# Fitting a helical minibinder to bacterioferritin

How can a small protein cover a patch of hydrophobic side chains while accommodating the polar and charged groups around it? Burying nonpolar surface is generally favorable, but taking water away from a polar group is costly unless a new partner takes its place. This largely helical site on Hylemonella bacterioferritin poses that problem for an 86-residue minibinder.

Target sequence: MRARFASNFAGDVPAVHRPEVIDVKEQVLRLLKDSLIKELVCVIRYNHLSADTGMRPQMTAEFLLHTHEELAHAYKLARYIAALGGDLDYSPDLVMRMSRATHEYHHDLPSMIASHLKSQRALLVKYAEIVHWMDAQDVFPRRLLEEIVEEERAHAEELQSWLAH

Starting binder sequence: MSSKANKRAREILKKYSEGVSELKDVVDEEDPDEDKIAEIVEELDELKEEYIDIVEFVGEAEIEVFEELILLMFKVLALLLKAENR

The two are predicted to dock like this:
């Protein structure tokens, strides 16, 4: 498994062979790991939204669906990291703290939705930067991230729609 | 009685966490014992099934306990992926 990283990393050797090419593997794994952690934070945030009292059943079901979708994103990232021989270890306590520390959690549902929407938009900006960087490096995992980005964009649009009503 | 059920759910979370730590130690060994991995996973599955039974009987779950269990279950999945790709 481990012996295939250089040949499997992007499917191709980049046209420019500089010390920068050697760093690409470590950077990709770091970016994917950061993305995995952020997806797990999104799982917790959507679950929290779905559990708020007084919500309509349709809204609850939608947020639970998105909780599952974020978990599927985390699994896709974990599979790819594992295939590259990357580190999958993480602290559940750290993820829980991150889910609370970047929120302005307050006492009503609209404020919670707005806070999560802000986080989703920041995540989308981060993914766009990663995809752009990977495209410039001609590295393979771009398609995986683009699929996740499209689903995250749909999630942000739905959160925005709930706020408009 | 939700108080008694909540106490058991927290006990399950604690045992699950201990089992995940044990799984990590086995998976991180130079030559992981696959039979031991399977044994630990079976024990974790039993704890998960008991938790599900409690939630279904009570009709609700403490949100923090549920969320921590989700993260621990995902960590089991991550550890198994690591073991599979060795």
């Amino acid at each position: 498994m481990r012996a295939r990283f250089a040949s499997n990393f992007a499917g191709d050797v980049p046209a420019v062979h500089r010390p920068e090419v050697i760093d690409v593997k470590e950077q990709v794994l770091r970016l994917l790991k950061d993305s995995l952690i952020k997806e797990l934070v999104c799982v917790i945030r959507y679950n929290h939204l779905s559990a708020d009292t007084g919500m309509r059943p349709q809204m609850t079901a939608e947020f639970l669906l998105h909780t599952h979708e974020e978990l599927a994103h985390a699994y896709k990232l974990a599979r790819y990291i594992a295939a590259l021989g990357g580190d999958l270890d993480y602290s559940p306590d750290l993820v829980m703290r991150m889910s609370r520390a970047t929120h302005e959690y307050h006492h009503d549902l609209p404020s919670m939705i707005a806070s999560h929407l802000k986080s989703q938009r920041a995540l989308l900006v981060k993914y766009a930067e990663i995809v752009h960087w990977m495209d410039a490096q001609d590295v393979f995992p771009r398609r995986l991230l683009e699929e996740i980005v499209e689903e995250e964009r749909a999630h942000a649009e739905e959160l925005q729609s709930w706020l408009a009503h | 009685m939700s108080s008694k059920a909540n106490k058991r759910a927290r006990e399950i979370l604690k045992k699950y966490s201990e089992g995940v730590s044990e799984l990590k130690d086995v998976v991180d060994e130079e030559d992981p014992d696959e039979d031991k991995i399977a044994e630990i996973v079976e024990e974790l599955d039993e704890l998960k099934e008991e938790y599900i039974d409690i939630v279904e009987f009570v009709g609700e779950a403490e949100i923090e306990v549920f969320e921590e269990l989700i993260l621990l279950m995902f960590k089991v999945l991550a550890l198994l992926l690591k073991a599979e790709n060795r």

Binding has not been measured, so every structure and outcome here is a computational prediction.

The starting binder meets the target through its third helix. Binder L71 and F74 lie against hydrophobic surface, while binder E67 and K75 reach polar groups. Each round applies one or more replacements to the parent, the best design so far, and is judged against it.

## Round 1

What happens when F66R puts a positive charge in place of an aromatic ring on the binder's third helix?

Result: The variant ranks far worse. Binder F66 rests against target N47, and the arginine hydrogen-bonds to that residue instead. However, the binder shifts, separating its F74 from target L71 and its L81 from target Y75. The new bond probably cannot repay the disturbed packing.

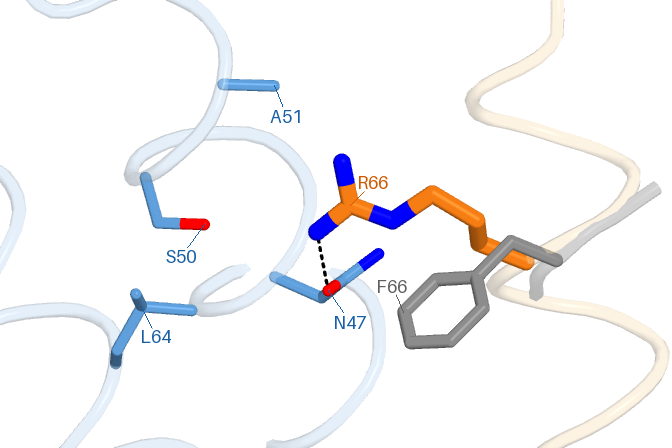
F66R near target N47, S50 and A51, with the old side chain in gray, the new one in orange and target residues in blue. Each close-up shows one of several predicted models, with close polar atoms joined by dashes; the discussion ignores those that don't recur across predictions.

## Round 2

How does N85D, an acid for an amide near the end of the third helix, fare?

Result: It is predicted to be strongly deleterious. Binder N85 touches target A82, whereas the variant cannot be placed reliably on the target. A charge beside a nonpolar residue may be costly, but no dependable contacts are available to confirm this.

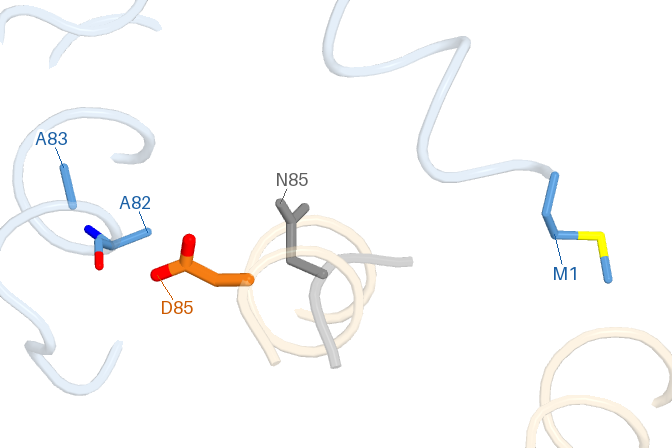
N85D with target M1, A82 and A83.

## Round 3

What comes of enlarging two third-helix side chains with E67W and A78L?

Result: The pair is predicted to be neutral, and the parent stays. The tryptophan gives up the glutamate's hydrogen bonds to target N47 and H48 but adds packing against target V43 and N47. The leucine keeps target L88 and also reaches target Y75, A78 and Y90. Binder I63 and F66 lose contacts, so gains and losses may cancel.

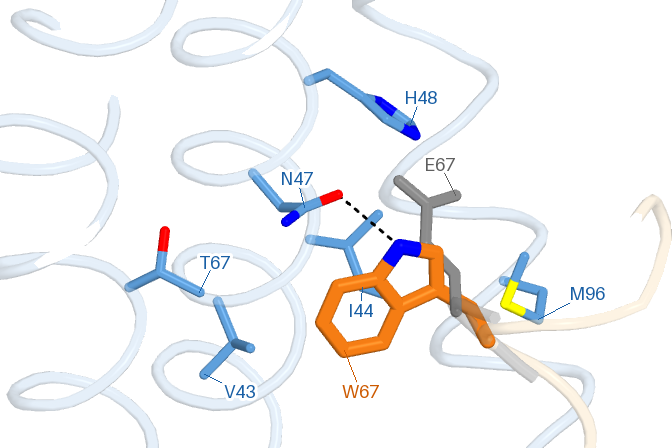
E67W among target V43, I44, N47, H48 and M96.

## Round 4

Does it matter if L71M swaps one hydrophobic side chain for another midway along the third helix?

Result: Predicted affinity decreases sharply. Binder L71 nestles among target L40, I44, P92, V95 and M96, and its backbone hydrogen-bonds to target Y90. With methionine, no trustworthy bound arrangement emerges. The pocket seems to select for leucine's shape as well as its hydrophobicity.

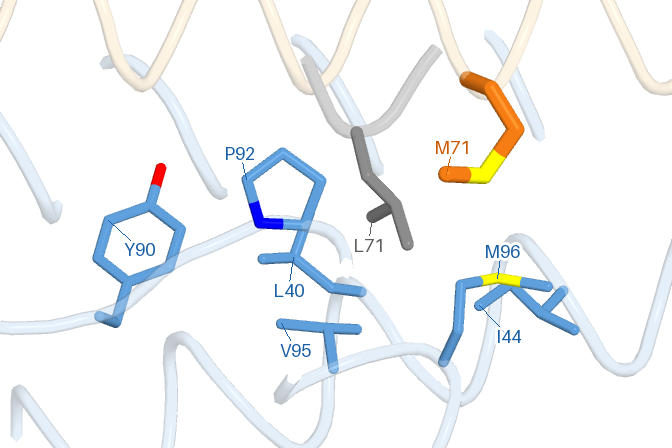
L71M surrounded by target L40, I44, Y90, P92, V95 and M96.

## Round 5

What does I52E do by replacing a hydrophobic residue with an acid on the second helix?

Result: The design ranks better and becomes the parent. Neither side chain touches the target consistently. Elsewhere, binder E64 gains contact with target M96, and binder L81 trades target Y75 for L88. The effect is presumably indirect, and these contacts do not establish its cause.

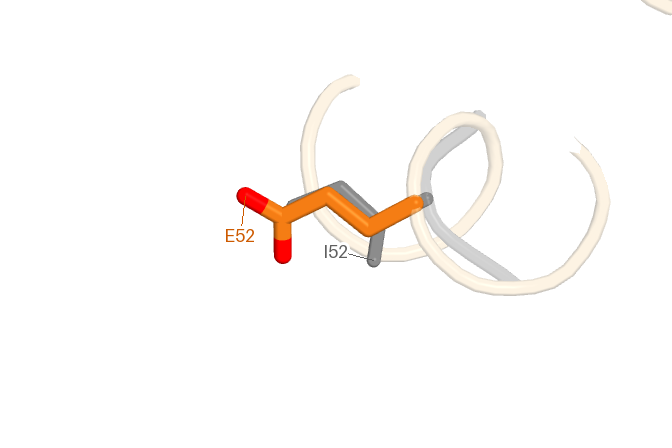
I52E, with no target residue near enough to be drawn.

## Round 6

With E52 carried forward, how do the third-helix replacements E64I and E67D fare?

Result: Together they are computed to be highly unfavorable. Isoleucine still touches target M96 but cannot make binder E64's salt bridge to target R100. Aspartate, one carbon shorter than glutamate, keeps the hydrogen bond to target H48 and loses the one to target N47. Either loss could matter, and this round cannot separate them.

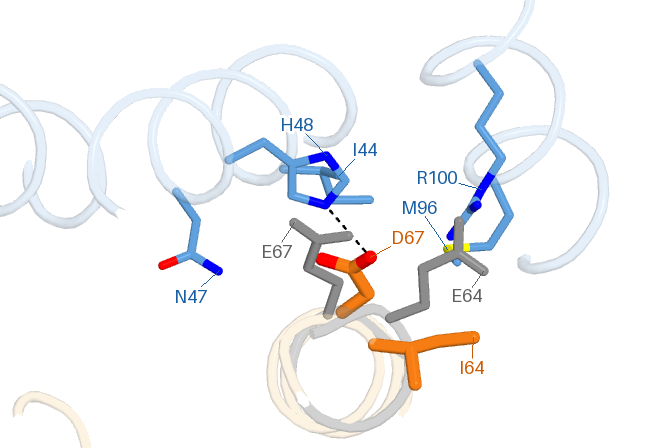
E64I and E67D beside target I44, N47, H48, M96 and R100.

## Round 7

What if F74I removes an aromatic ring from the third helix while K75W adds one next door?

Result: This is expected to hurt considerably. Isoleucine retains target L40, Y75 and Y90 but loses the phenylalanine's reach to target L36, A74 and A78. Tryptophan keeps only target P92, forfeiting the lysine's salt bridge to target D89 and hydrogen bonds with target Y90. The binder also moves, and both replacements plausibly contribute.

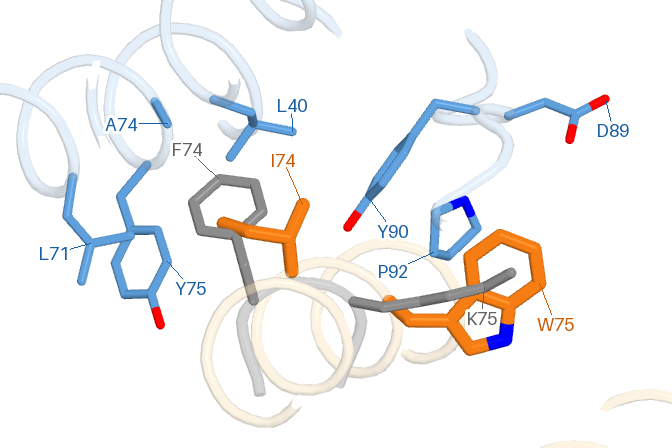
F74I and K75W with target L40, A74, Y75, D89, Y90 and P92.

## Round 8

How does the design respond to a charge reversal, E68K, paired with a polar replacement, L81Q, both on the third helix?

Result: It ranks worse. Binder E68 lies near the like-charged target D93, but lysine finds no lasting partner and gives up contact with target M96. Glutamine leaves target A78 and R79, keeps L88, touches A82 and hydrogen-bonds to the target backbone at G86. Lost packing at either position may outweigh these gains.

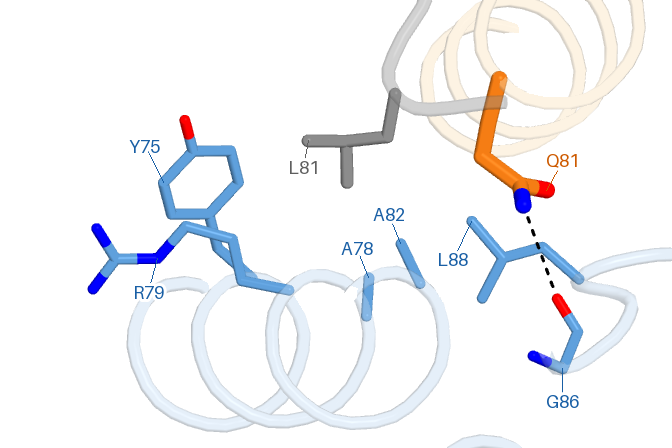
L81Q near target A78, R79, A82, G86 and L88.

## Round 9

What is the effect of F74Q alone, which puts an amide where the ring is?

Result: A large decrease in affinity is predicted. Binder F74 fills a hollow lined by target L36, L40, A74, Y75, A78 and Y90, and the glutamine variant has no convincing placement. As with isoleucine in round 7, a smaller side chain probably cannot supply the ring's broad nonpolar surface.

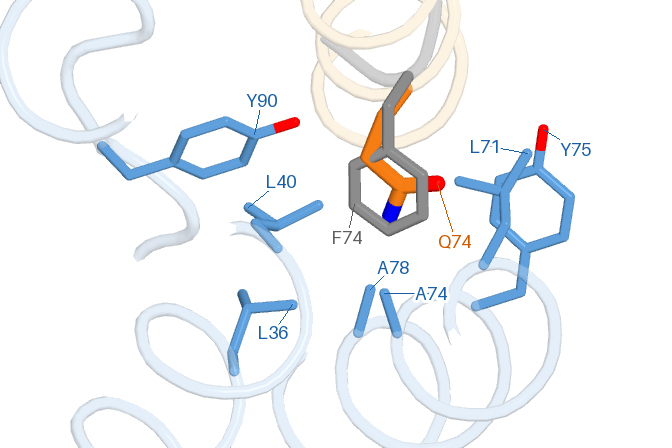
F74Q amid target L36, L40, A74, Y75, A78 and Y90.

## Round 10

What follows when L71S and L77M exchange two third-helix leucines for serine and methionine?

Result: The combination is predicted to be severely deleterious. In the parent, binder L71 occupies its hydrophobic pocket, while binder L77 only grazes target Y75. The variant's position on the target is too uncertain to interpret. A small polar serine in that pocket is the likelier culprit.

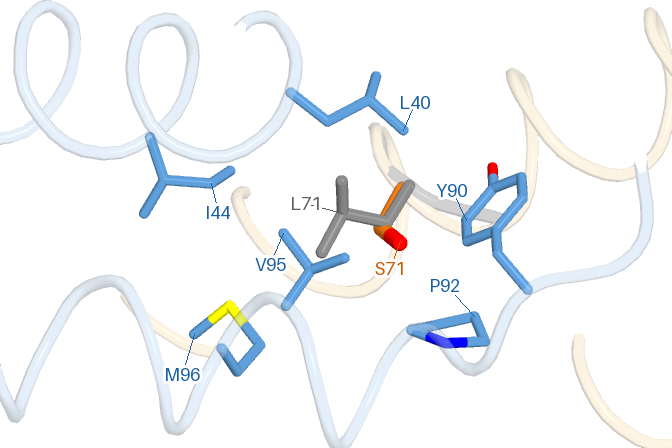
L71S laid onto the parent's pose, with target L40, I44, P92, V95 and M96.

## Round 11

And if L77M is paired with L71V instead?

Result: This variant ranks worse than the parent. Valine preserves most of binder L71's contacts but falls short of target L40. Methionine settles against target Y75, while binder E64 loses target M96 and R100. Because round 10 shares L77M, the milder penalty here points to valine suiting the pocket better than serine.

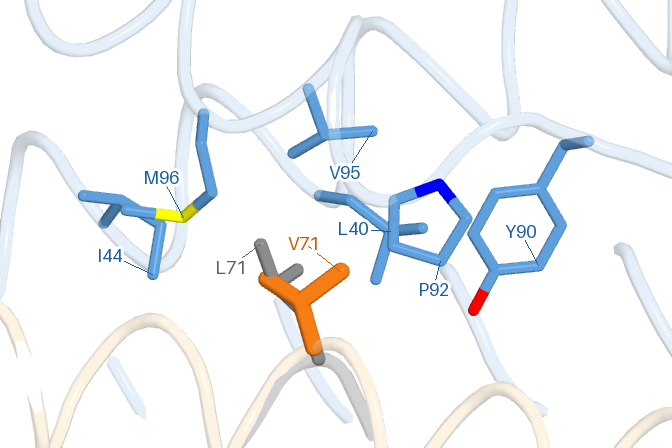
L71V with target L40, I44, Y90, P92, V95 and M96.

## Round 12

How does L81Y, an aromatic replacement late in the third helix, compare with the parent?

Result: It is computed to be unfavorable. Binder L81 touches target A78, R79 and L88, whereas tyrosine meets only target A82, which binder N85 no longer contacts. The rigid ring may not fit where leucine does.

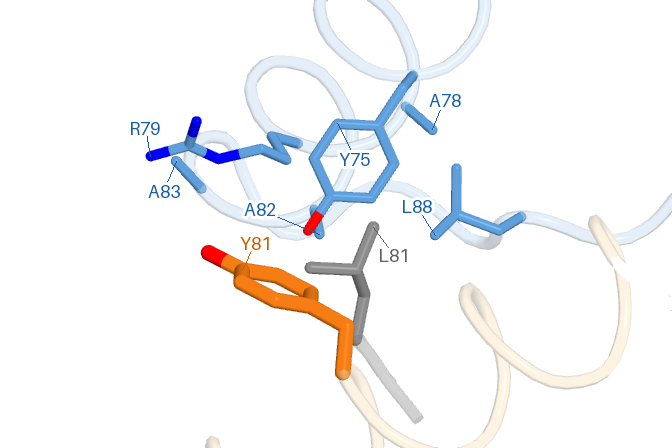
L81Y beside target A78, R79, A82 and L88.

## Round 13

What changes when E67H replaces a third-helix carboxylate with an imidazole ring?

Result: Predicted affinity is essentially unchanged, so the parent keeps E67. Histidine retains packing with target I44 and M96 and the hydrogen bond to target N47. It leans against target H48 without hydrogen-bonding to it. Together with round 3, this suggests that the position tolerates different side chains that still reach target N47.

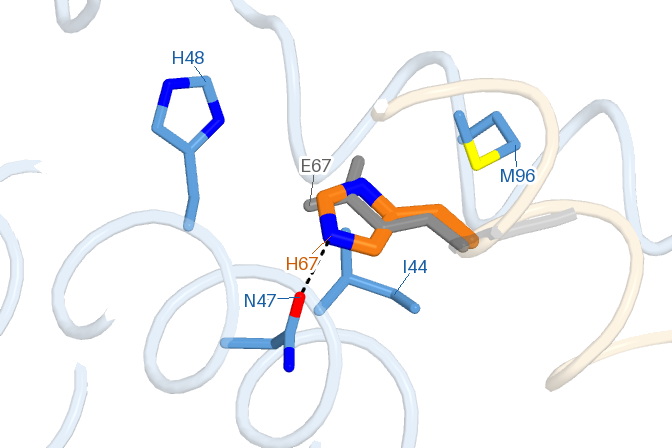
E67H among target I44, N47, H48 and M96.

## Round 14

What do L77F and A78V do by adding bulk at neighboring third-helix positions?

Result: The pair is expected to help, and both replacements enter the parent. Where leucine merely brushes target Y75, phenylalanine lies against target Y75, A78 and R79. Valine keeps the alanine's contact with target L88. Binder L81 loses target L88, binder N85 loses target A82, and the backbone of binder K75 loses its hydrogen bond to target Y90. The ring's wider coverage may outweigh these losses, though neither replacement is tested alone.

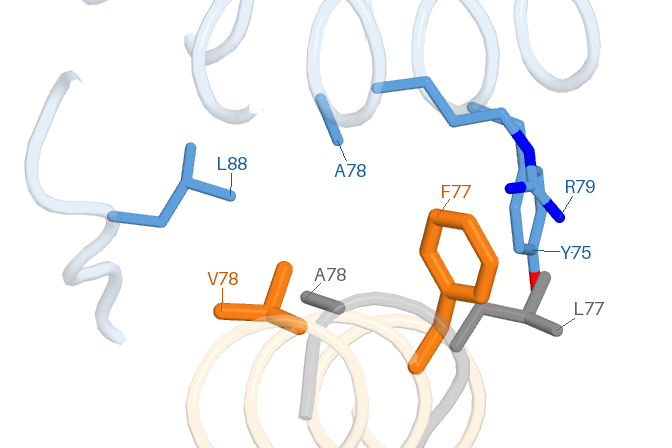
L77F and A78V with target Y75, A78, R79 and L88.

## Round 15

On this parent, what does L81F do one helical turn beyond binder F77?

Result: Predicted affinity decreases. Leucine touches target A78, while phenylalanine moves to target A82. Farther away, binder E64 and E68 lose target M96, and the salt bridge to target R100 disappears. Glutamine, tyrosine and phenylalanine all give up target A78, which suggests that leucine fits this spot more closely.

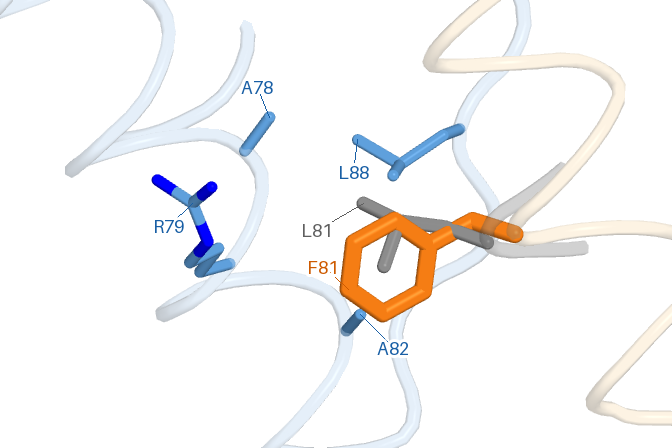
L81F near target A78, R79, A82 and L88.

## What the predictions favor

The best design comes from round 14 and carries I52E, L77F and A78V. It ranks far better than the start, and its interface is predicted with confidence.

Final binder sequence: MSSKANKRAREILKKYSEGVSELKDVVDEEDPDEDKIAEIVEELDELKEEYEDIVEFVGEAEIEVFEELILLMFKVFVLLLKAENR

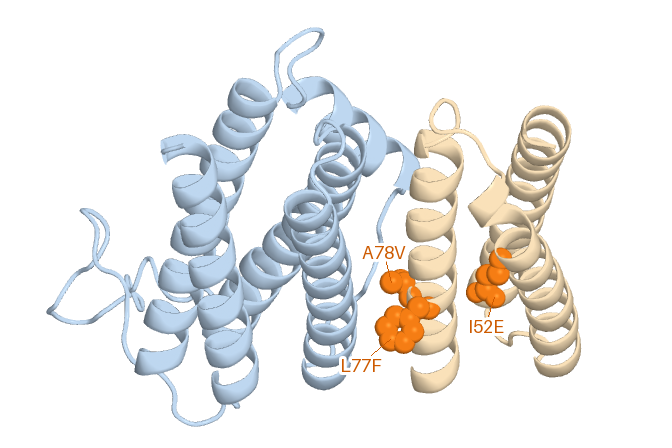
The final complex, with the target in pale blue, the binder in pale orange and the I52E, L77F and A78V side chains as orange spheres.

The predictions favor a helix with a closely fitted hydrophobic center. Binder position 71 wants leucine for the pocket around target L40, I44 and V95, and position 74 wants phenylalanine for the hollow around target L36, Y75 and Y90. Binder F77 and V78 are favored as a pair, with leucine at 81 against target A78.

Around that center, the favored design pairs binder E64 with target R100 and binder K75 with target D89, although neither binder residue is replaced in isolation. Binder position 67 accepts glutamate or histidine beside target N47 and H48. Away from the interface, glutamate is preferred to isoleucine at binder position 52.

On the binder, the predictions argue against reshaping or shrinking L71, removing the ring at 74, placing an aromatic residue at 81, and introducing arginine at 66 or aspartate at 85.